# Fitting a minibinder to the rhodanese domain of tRNA 2-selenouridine synthase

A tryptophan sat on a loop, just ahead of a helix whose face ran from small side chains to charged ones. It was the landmark of the site on our target, the rhodanese domain of tRNA 2-selenouridine synthase from Cupriavidus pinatubonensis.

Target sequence: FLSGTPMMDVRAPLEFARGAFPGTVNLPLMDDEERHQVGLCYAEKGQHAAIELGHRLVWGALKATRIAQWADFARAHPDGYLYCFRGGLRSQIVQQWLRDEAGIDYPRVTGGYKAMRGFLIDVIE

Starting minibinder, 85 residues: QSHAERVMSRLAAELVALWRSGKLNASAVKGLLRKARRELKDPEEFRKVGENIYRGFVALKLYRGSISEEAKREVRAEIERLANQ

Predicted complex (target, then binder):
């Protein structure tokens, strides 16, 4: 399942650099600065405000170009998956935008990077 | 949806089309910026749209590739030149 499966990691570049499955491609929803700003907003004002800020940061041509890159990967790898850290909101937003804006239904890894890493640790032991 | 948002949506689609056809470069982006300036008379609205187009351009060029500092400066300079018309 995980070995050789094409996957796009939609976490920020710093998150990807700290650990990712071999052969995955980092196609972030938010770059490191955007992710930082959204994280501060979450800590100060909660999840709803953080989501709103994310949509204000990733808009217009930037949003369109990120969707185009995800769509390019998805079309090249119809058997692939997308994921973020916990399989939460970021991967859901990417999946929704692929569906709504590009007409592509693309699956997420439930539980994200965290669950996949935990699974591999269990198998090794 | 505001006029600036409609202009942004159309130009974003053009940017992606240039990328998909292999025609995305600084010269093509400057053409998009000139279109934006013709439709957005307020310099501040234009700067917002121009910066967003610029960020999209950079993101597309960095996807499996690179972009020179010269190309970045060229596009940013065009934004300022057009805004000051």
């Amino acid at each position: 399942f995980l070995s050789g499966t094409p996957m796009m990691d939609v976490r920020a570049p710093l998150e990807f650099a700290r650990g990712a499955f071999p052969g995955t491609v980092n196609l972030p929803l938010m770059d490191d600065e955007e992710r930082h700003q959204v994280g501060l907003c979450y800590a100060e004002k909660g999840q709803h405000a953080a989501i709103e800020l994310g949509h204000r940061l990733v808009w217009g041509a930037l949003k369109a170009t990120r969707i185009a890159q995800w769509a390019d990967f998805a079309r090249a790898h119809p058997d692939g998956y997308l994921y973020c850290f916990r399989g939460g909101l970021r991967s859901q937003i990417v999946q929704q935008w692929l569906r709504d804006e590009a007409g592509i239904d693309y699956p997420r890894v439930t539980g994200g990077y965290k669950a996949m890493r935990g699974f591999l640790i269990d198998v090794i032991e | 949806q505001s006029h600036a948002e409609r202009v942004m949506s159309r130009l974003a689609a053009e940017l992606v089309a240039l990328w998909r056809s292999g025609k995305l470069n600084a010269s093509a982006v400057k053409g998009l910026l000139r279109k934006a300036r013709r439709e957005l008379k307020d310099p501040e609205e234009f700067r917002k749209v121009g910066e967003n187009i610029y960020r999209g351009f950079v993101a597309l060029k960095l996807y499996r590739g690179s972009i020179s500092e010269e190309a970045k400066r060229e596009v940013r300079a065009e934004i300022e030149r057009l805004a000051n018309q």

Nobody measured binding here; every structure and outcome was a computed prediction.

At the start, binder helix 1 laid Met8, Ala12, Val16 and Trp19 along the target from Trp59 to Asp72. On binder helix 3, Asn52 hydrogen-bonded to the target's backbone where loop became helix, and Arg55 paired with target Asp31 and Glu34. Each round mutated the best binder so far, which we'll call the parent.

## Round 1: Gly56Ala

Gly56Ala, in helix 3, made predicted binding stronger. The glycine had only grazed target Ala61, Leu62 and Thr65, whereas alanine nestled against Ala61 and Leu62. Its methyl group probably filled a small gap, and alanine also suits a helix better. Although binder Ala59 lost a backbone hydrogen bond to target Gln69, this design became the parent.

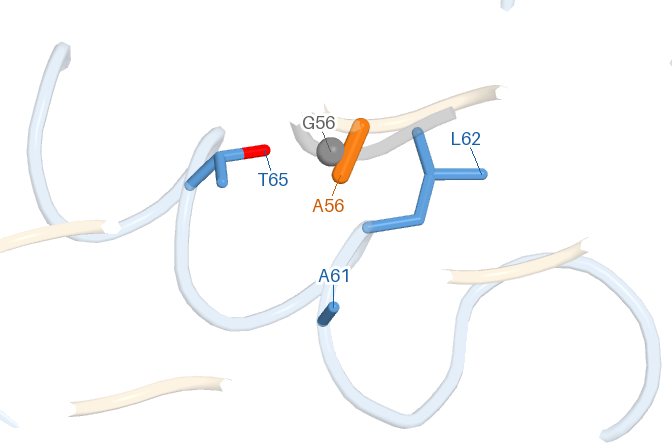
Gly56Ala beside target Ala61, Leu62 and Thr65, with the old residue gray, the new one orange and the target's residues blue. These views use one predicted model apiece and draw its polar contacts as dashes; the text counts only contacts that most of the models share.

## Round 2: Ala4Phe, Ala59Glu, Tyr63Arg

With Ala4Phe in helix 1 and Ala59Glu and Tyr63Arg in helix 3, predicted binding was stronger. Phe4 reached target Trp59, where alanine had made no lasting contact. Binder Glu59 formed a salt bridge with target Arg66, despite lying near the like-charged Asp31. Arg63 kept the tyrosine's contact with target Leu27 and traded packing against Gln69 for a hydrogen bond to the Asn26 backbone. Binder Leu15 also settled against target Thr65.

Aromatic packing, charge pairing or the new hydrogen bond could each have helped. All three mutations passed into the new parent.

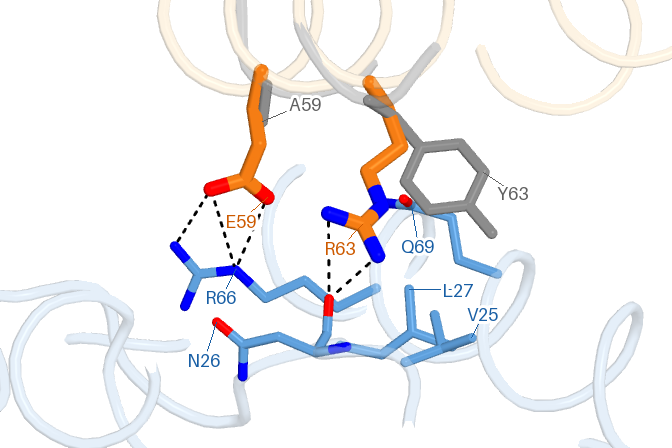
Tyr63Arg and Ala59Glu with target Val25, Asn26, Leu27, Arg66 and Gln69.

## Round 3: Ile53Leu

Ile53Leu, in helix 3, left predicted binding about the same. Both isomers merely brushed target Ala61, so their branching probably mattered little. Binder Leu15 and Arg63 stopped packing against target Thr65 and Leu27, respectively, at no evident cost. The parent stayed.

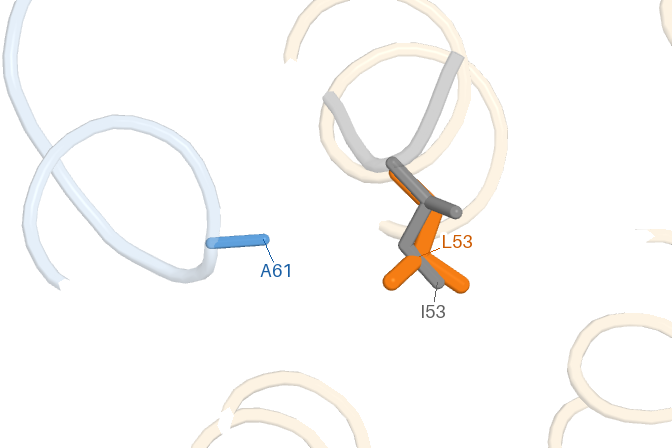
Ile53Leu next to target Ala61.

## Round 4: Leu15Gly, Arg20Met, Arg55Tyr

Leu15Gly, Arg20Met and Arg55Tyr together made predicted binding far weaker. In helix 1, Gly15 lost touch with target Thr65, and Met20 gave up a salt bridge to target Asp72. Tyr55 still leaned on target Leu62 but could not replace the salt bridges to Asp31 and Glu34. Lost charge pairing and a helix-loosening glycine were both plausible causes, and nothing was kept.

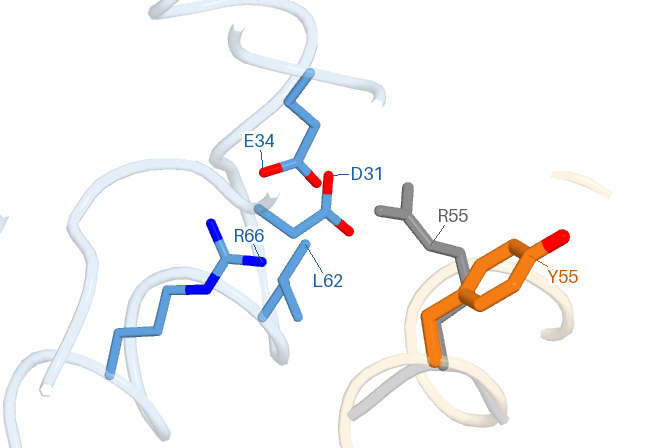
Arg55Tyr among target Asp31, Glu34, Leu62 and Arg66.

## Round 5: Arg20His

Predicted binding hardly moved with Arg20His. The arginine had paired with target Asp72 while sitting near the target's positive Arg75. Histidine packed against Asp72 and hydrogen-bonded to it, and binder Arg63 gained a hydrogen bond to target Gln69. These contacts, with less repulsion, may have offset the missing salt bridge. The parent remained.

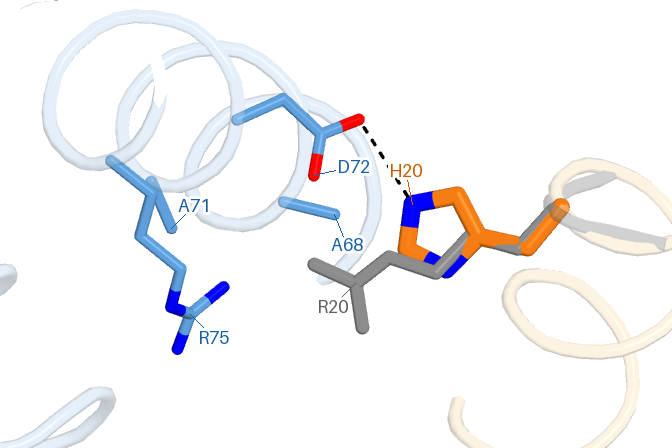
Arg20His with target Ala68, Ala71, Asp72 and Arg75.

## Round 6: Leu15Phe, Arg20Phe, Leu60Lys

Next came Leu15Phe, Arg20Phe and Leu60Lys, and predicted binding was much weaker. Phe15 still met target Thr65, but Phe20 rested on target Ala68 in place of the Asp72 salt bridge. Lys60, in helix 3, touched target Thr65 and hydrogen-bonded to Gln69. Binder Val16 lost target Ala68, and binder Arg63 lost target Leu27. Bulky rings, or a charge replacing leucine, may have disturbed the fit. The set was dropped.

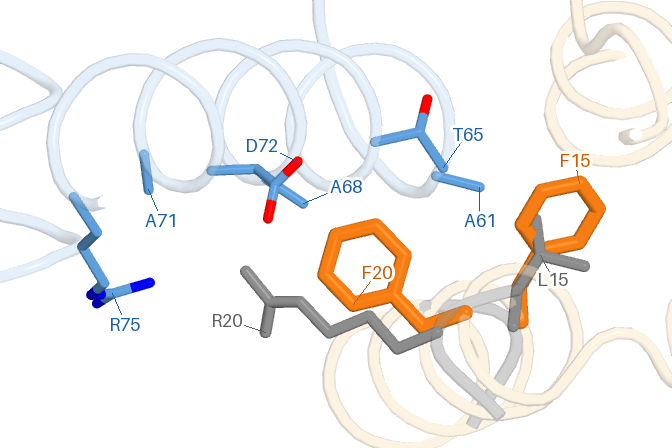
Arg20Phe and Leu15Phe with target Ala61, Thr65, Ala68, Asp72 and Arg75.

## Round 7: Lys48Val, Ile53Trp, Arg63Leu

Three helix 3 mutations, Lys48Val, Ile53Trp and Arg63Leu, gave far weaker predicted binding. Val48 touched target Trp59 as the lysine had, and Trp53 pressed on target Ala61. Leu63 left target Asn26 and Leu27 for Gln69. Meanwhile binder Met8, Leu15 and Trp19 lost their respective contacts with target Ala61, Thr65 and Ala68. Perhaps the new tryptophan wedged helix 1 away, though the lost backbone hydrogen bond could also have mattered. The parent stood.

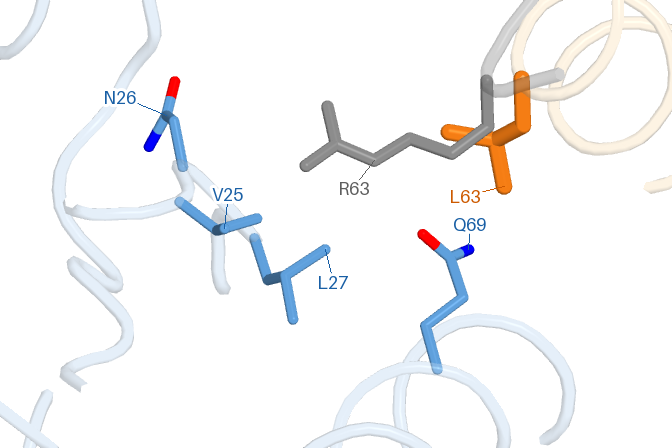
Arg63Leu beside target Val25, Asn26, Leu27 and Gln69.

## Round 8: Lys48Arg, Leu60Val, Arg63His

After Lys48Arg, Leu60Val and Arg63His, predicted binding was essentially unchanged. Arg48 only skimmed target Trp59, and the shorter Val60 kept target Thr65 but lost Gln69. His63 let go of target Asn26 and Leu27 to pack against and hydrogen-bond with Gln69, which may have compensated. Binder Leu15 slipped off target Thr65. The parent was retained.

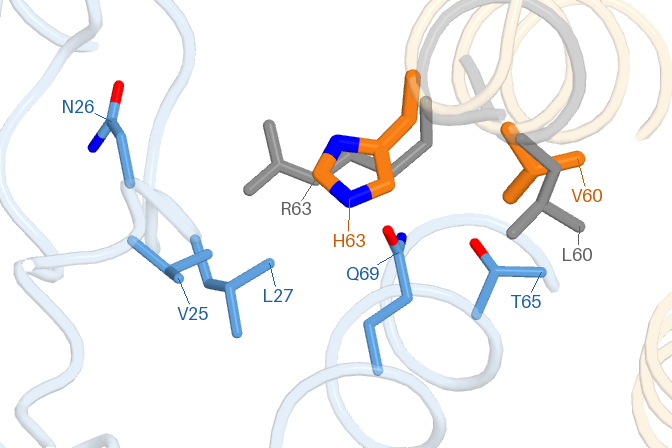
Arg63His and Leu60Val with target Val25, Asn26, Leu27, Thr65 and Gln69.

## Round 9: Arg20Ser, Ile53Met, Glu59Asn

Predicted binding was weaker with Arg20Ser, Ile53Met and Glu59Asn. Ser20 fell short of target Asp72, and Met53 stayed peripheral. Binder Asn59 touched target Leu62 and replaced the Arg66 salt bridge with a hydrogen bond. Binder Arg55 lost its pairing with target Asp31, though also its closeness to Arg66. The loss of charge pairs offered a likely explanation, and the variant was set aside.

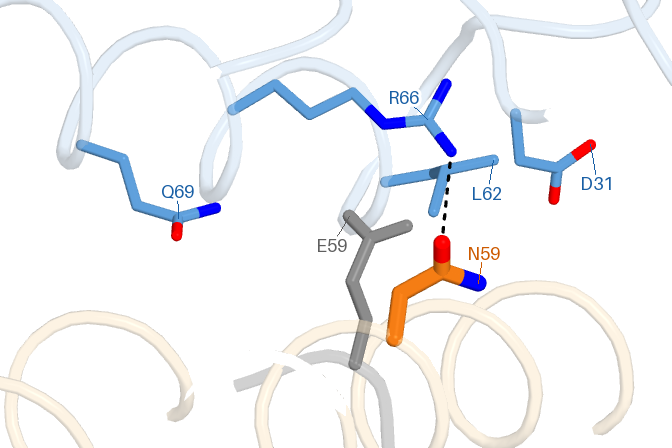
Glu59Asn among target Asp31, Leu62, Arg66 and Gln69.

## Round 10: Arg20Met, Asn52Trp, Glu59Phe

Combining Arg20Met, Asn52Trp and Glu59Phe made predicted binding far weaker. The variant could not be placed reliably, so its contacts were unknown. In the parent, which stayed, Asn52 hydrogen-bonded to the backbone of target Trp59, Ala61 and Leu62. A bulky indole probably could not mimic that small amide, but two salt-bridging side chains had gone too.

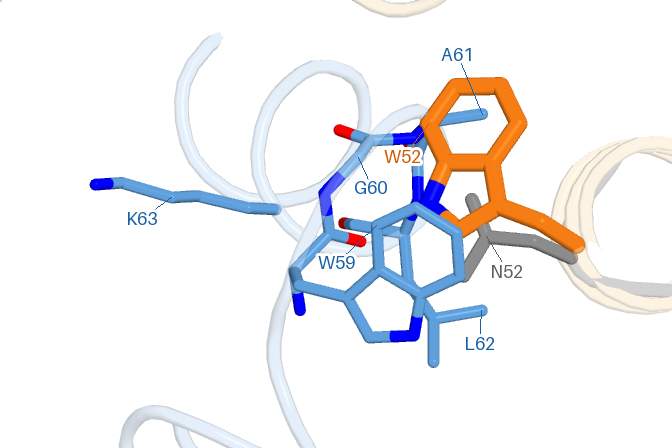
Asn52Trp laid onto the parent's pose, with target Trp59, Gly60, Ala61, Leu62 and Lys63.

## Round 11: Ala56Met

Ala56Met on its own gave much weaker predicted binding. Methionine kept alanine's contacts with target Ala61 and Leu62 and added Thr65, which binder Leu15 lost. Those contacts alone did not explain so large a drop. Since alanine had also beaten glycine, the space probably fitted a methyl group and little more. Alanine stayed.

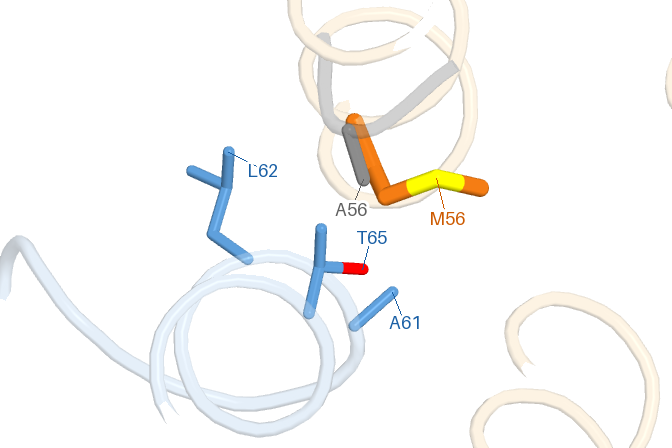
Ala56Met beside target Ala61, Leu62 and Thr65.

## Round 12: Ala12Asn, Asn52Leu, Glu59Gln

With Ala12Asn, Asn52Leu and Glu59Gln, predicted binding became far weaker, and no trustworthy pose emerged. Leucine is close to asparagine in size, but its side chain cannot hydrogen-bond to the target's backbone. Asn12 may also have crowded target Ala61, and neutral Gln59 could not form a salt bridge with target Arg66. None was carried forward.

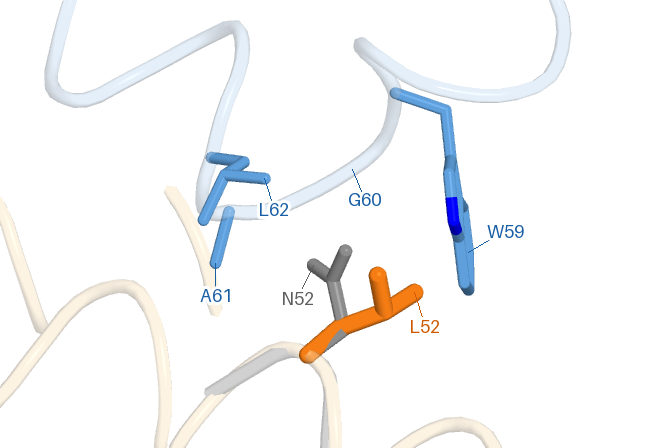
Asn52Leu overlaid on the parent's pose, with target Trp59, Gly60, Ala61 and Leu62.

## Round 13: Val16Tyr, Asn52Leu, Leu60Ser

Val16Tyr, Asn52Leu and Leu60Ser left predicted binding far weaker and the binder's placement uncertain. Besides the missing amide at binder position 52, tyrosine may have been too large where valine had fitted target Ala64, Thr65 and Ala68. Serine offered little to replace leucine against target Thr65 and Gln69. The parent held.

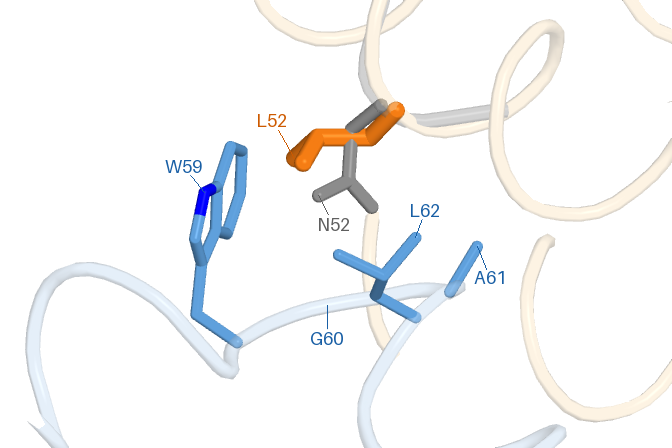
Target Trp59, Gly60, Ala61 and Leu62 around Asn52Leu, placed on the parent's pose.

## Round 14: Leu15Glu, Lys48Asp, Asn52Tyr

For Leu15Glu, Lys48Asp and Asn52Tyr, predicted binding was much weaker. Glu15 left target Thr65, and Asp48 left target Trp59. Tyr52 lay against target Trp59 and Leu62, but exchanged asparagine's hydrogen bonds for bonding to the backbone of target Leu57. Binder Trp19 and Ala56 lost target Ala68 and Leu62, respectively, suggesting that both helices sat less snugly. The variant was discarded.

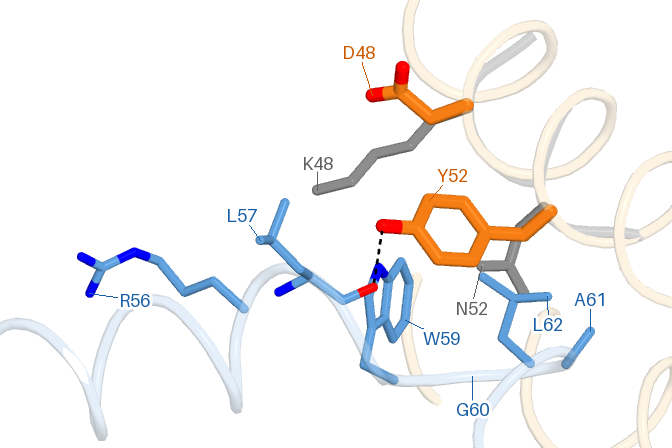
Asn52Tyr and Lys48Asp with target Arg56, Leu57, Trp59, Gly60, Ala61 and Leu62.

## Round 15: Arg20Lys

Arg20Lys made no appreciable difference to predicted binding. Lysine reproduced both the salt bridge with target Asp72 and the proximity to target Arg75, so either positive side chain seemed to serve. Binder Arg63 gained a hydrogen bond to target Gln69, but the parent remained.

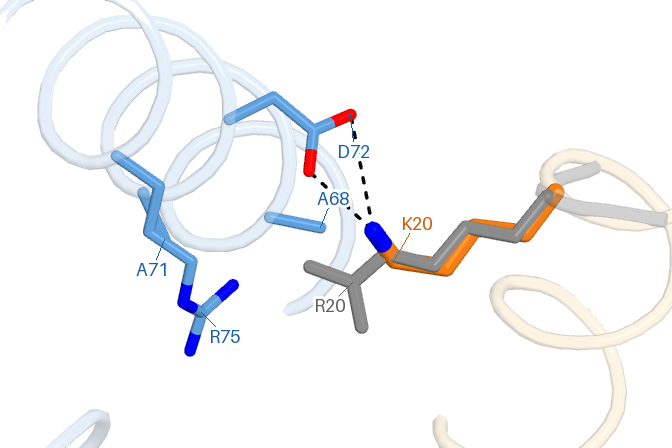
Arg20Lys with target Ala68, Ala71, Asp72 and Arg75.

## Round 16: Arg20Leu, Lys48Val, Asn52Leu

Under Arg20Leu, Lys48Val and Asn52Leu, predicted binding was far weaker, with no dependable pose to inspect. These nonpolar side chains could supply neither the salt bridge to target Asp72 nor the hydrogen bonds to the backbone around target Trp59. That probably left the binder poorly anchored, and the parent was kept.

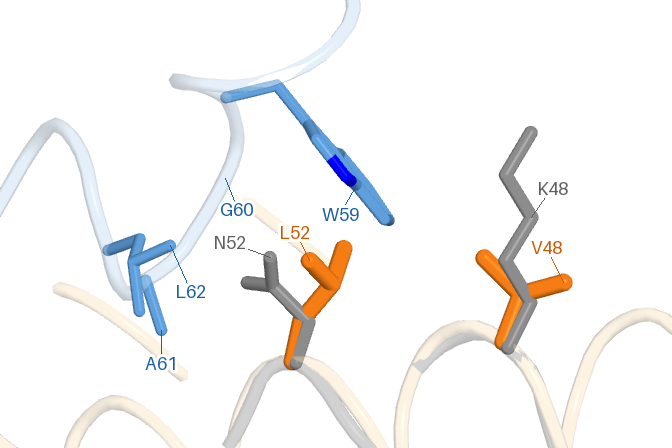
Asn52Leu and Lys48Val laid onto the parent's pose, with target Trp59, Gly60, Ala61 and Leu62.

## Round 17: Lys48Arg

Predicted binding held about level with Lys48Arg. Like lysine, arginine rested on target Trp59, as long positive side chains often do on aromatic rings. Binder Arg63 lost its packing with target Leu27, and the mutation was not adopted.

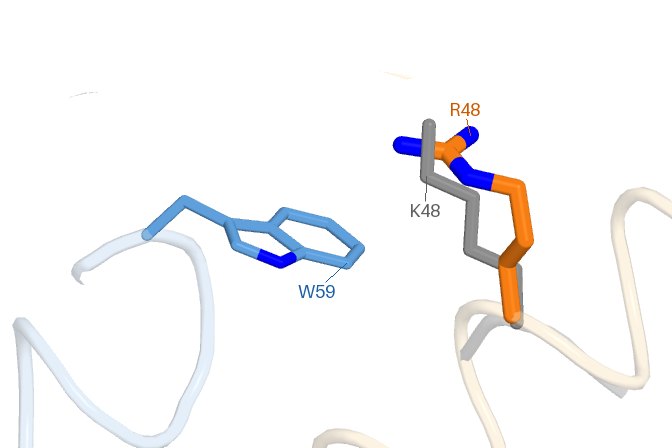
Lys48Arg next to target Trp59.

## What this target wants from a binder

The best design came from round 2 and carried Ala4Phe, Gly56Ala, Ala59Glu and Tyr63Arg. Its predicted binding was far stronger than the starting design's, and its interface was modelled with confidence.

Final sequence: QSHFERVMSRLAAELVALWRSGKLNASAVKGLLRKARRELKDPEEFRKVGENIYRAFVELKLRRGSISEEAKREVRAEIERLANQ

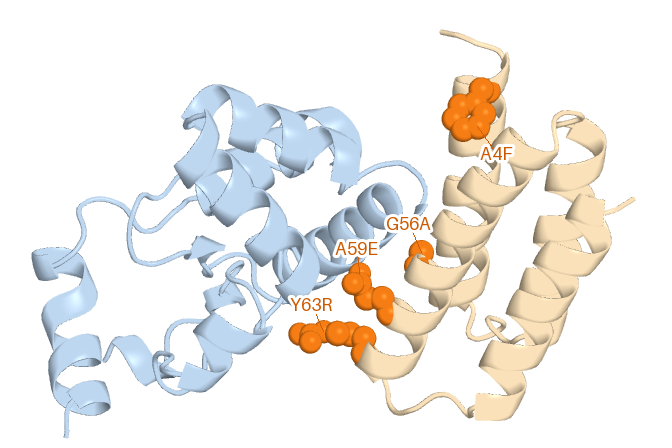
The whole final complex, with the target pale blue, the binder pale orange and the side chains that differ from the start as orange spheres.

At the turn from target loop to helix, the predictions favored compact binder residues: Asn52 to hydrogen-bond with the backbone, and Ala56 against target Ala61 and Leu62. Every variant lacking Asn52 had far weaker predicted binding, although each carried other mutations. Ala56 was tested alone and beat both glycine and methionine.

Around that center, they favored nonpolar packing, with binder Phe4 and Met8 on target Trp59, and binder Ala12, Leu15, Val16, Trp19 and Leu60 along the target helix. They also favored complementary charges: binder Arg55 for target Asp31 and Glu34, and binder Glu59 for target Arg66. These preferences rested on contacts and grouped mutations.

The binder's edges were more forgiving. Position 20 accepted arginine, lysine or histidine opposite target Asp72, position 48 took lysine or arginine, and position 53 took isoleucine or leucine. Val60 and His63 were tolerated together with Arg48. What the predictions argued against was adding bulk at the tight center, replacing the amide at position 52, or stripping away several salt bridges at once.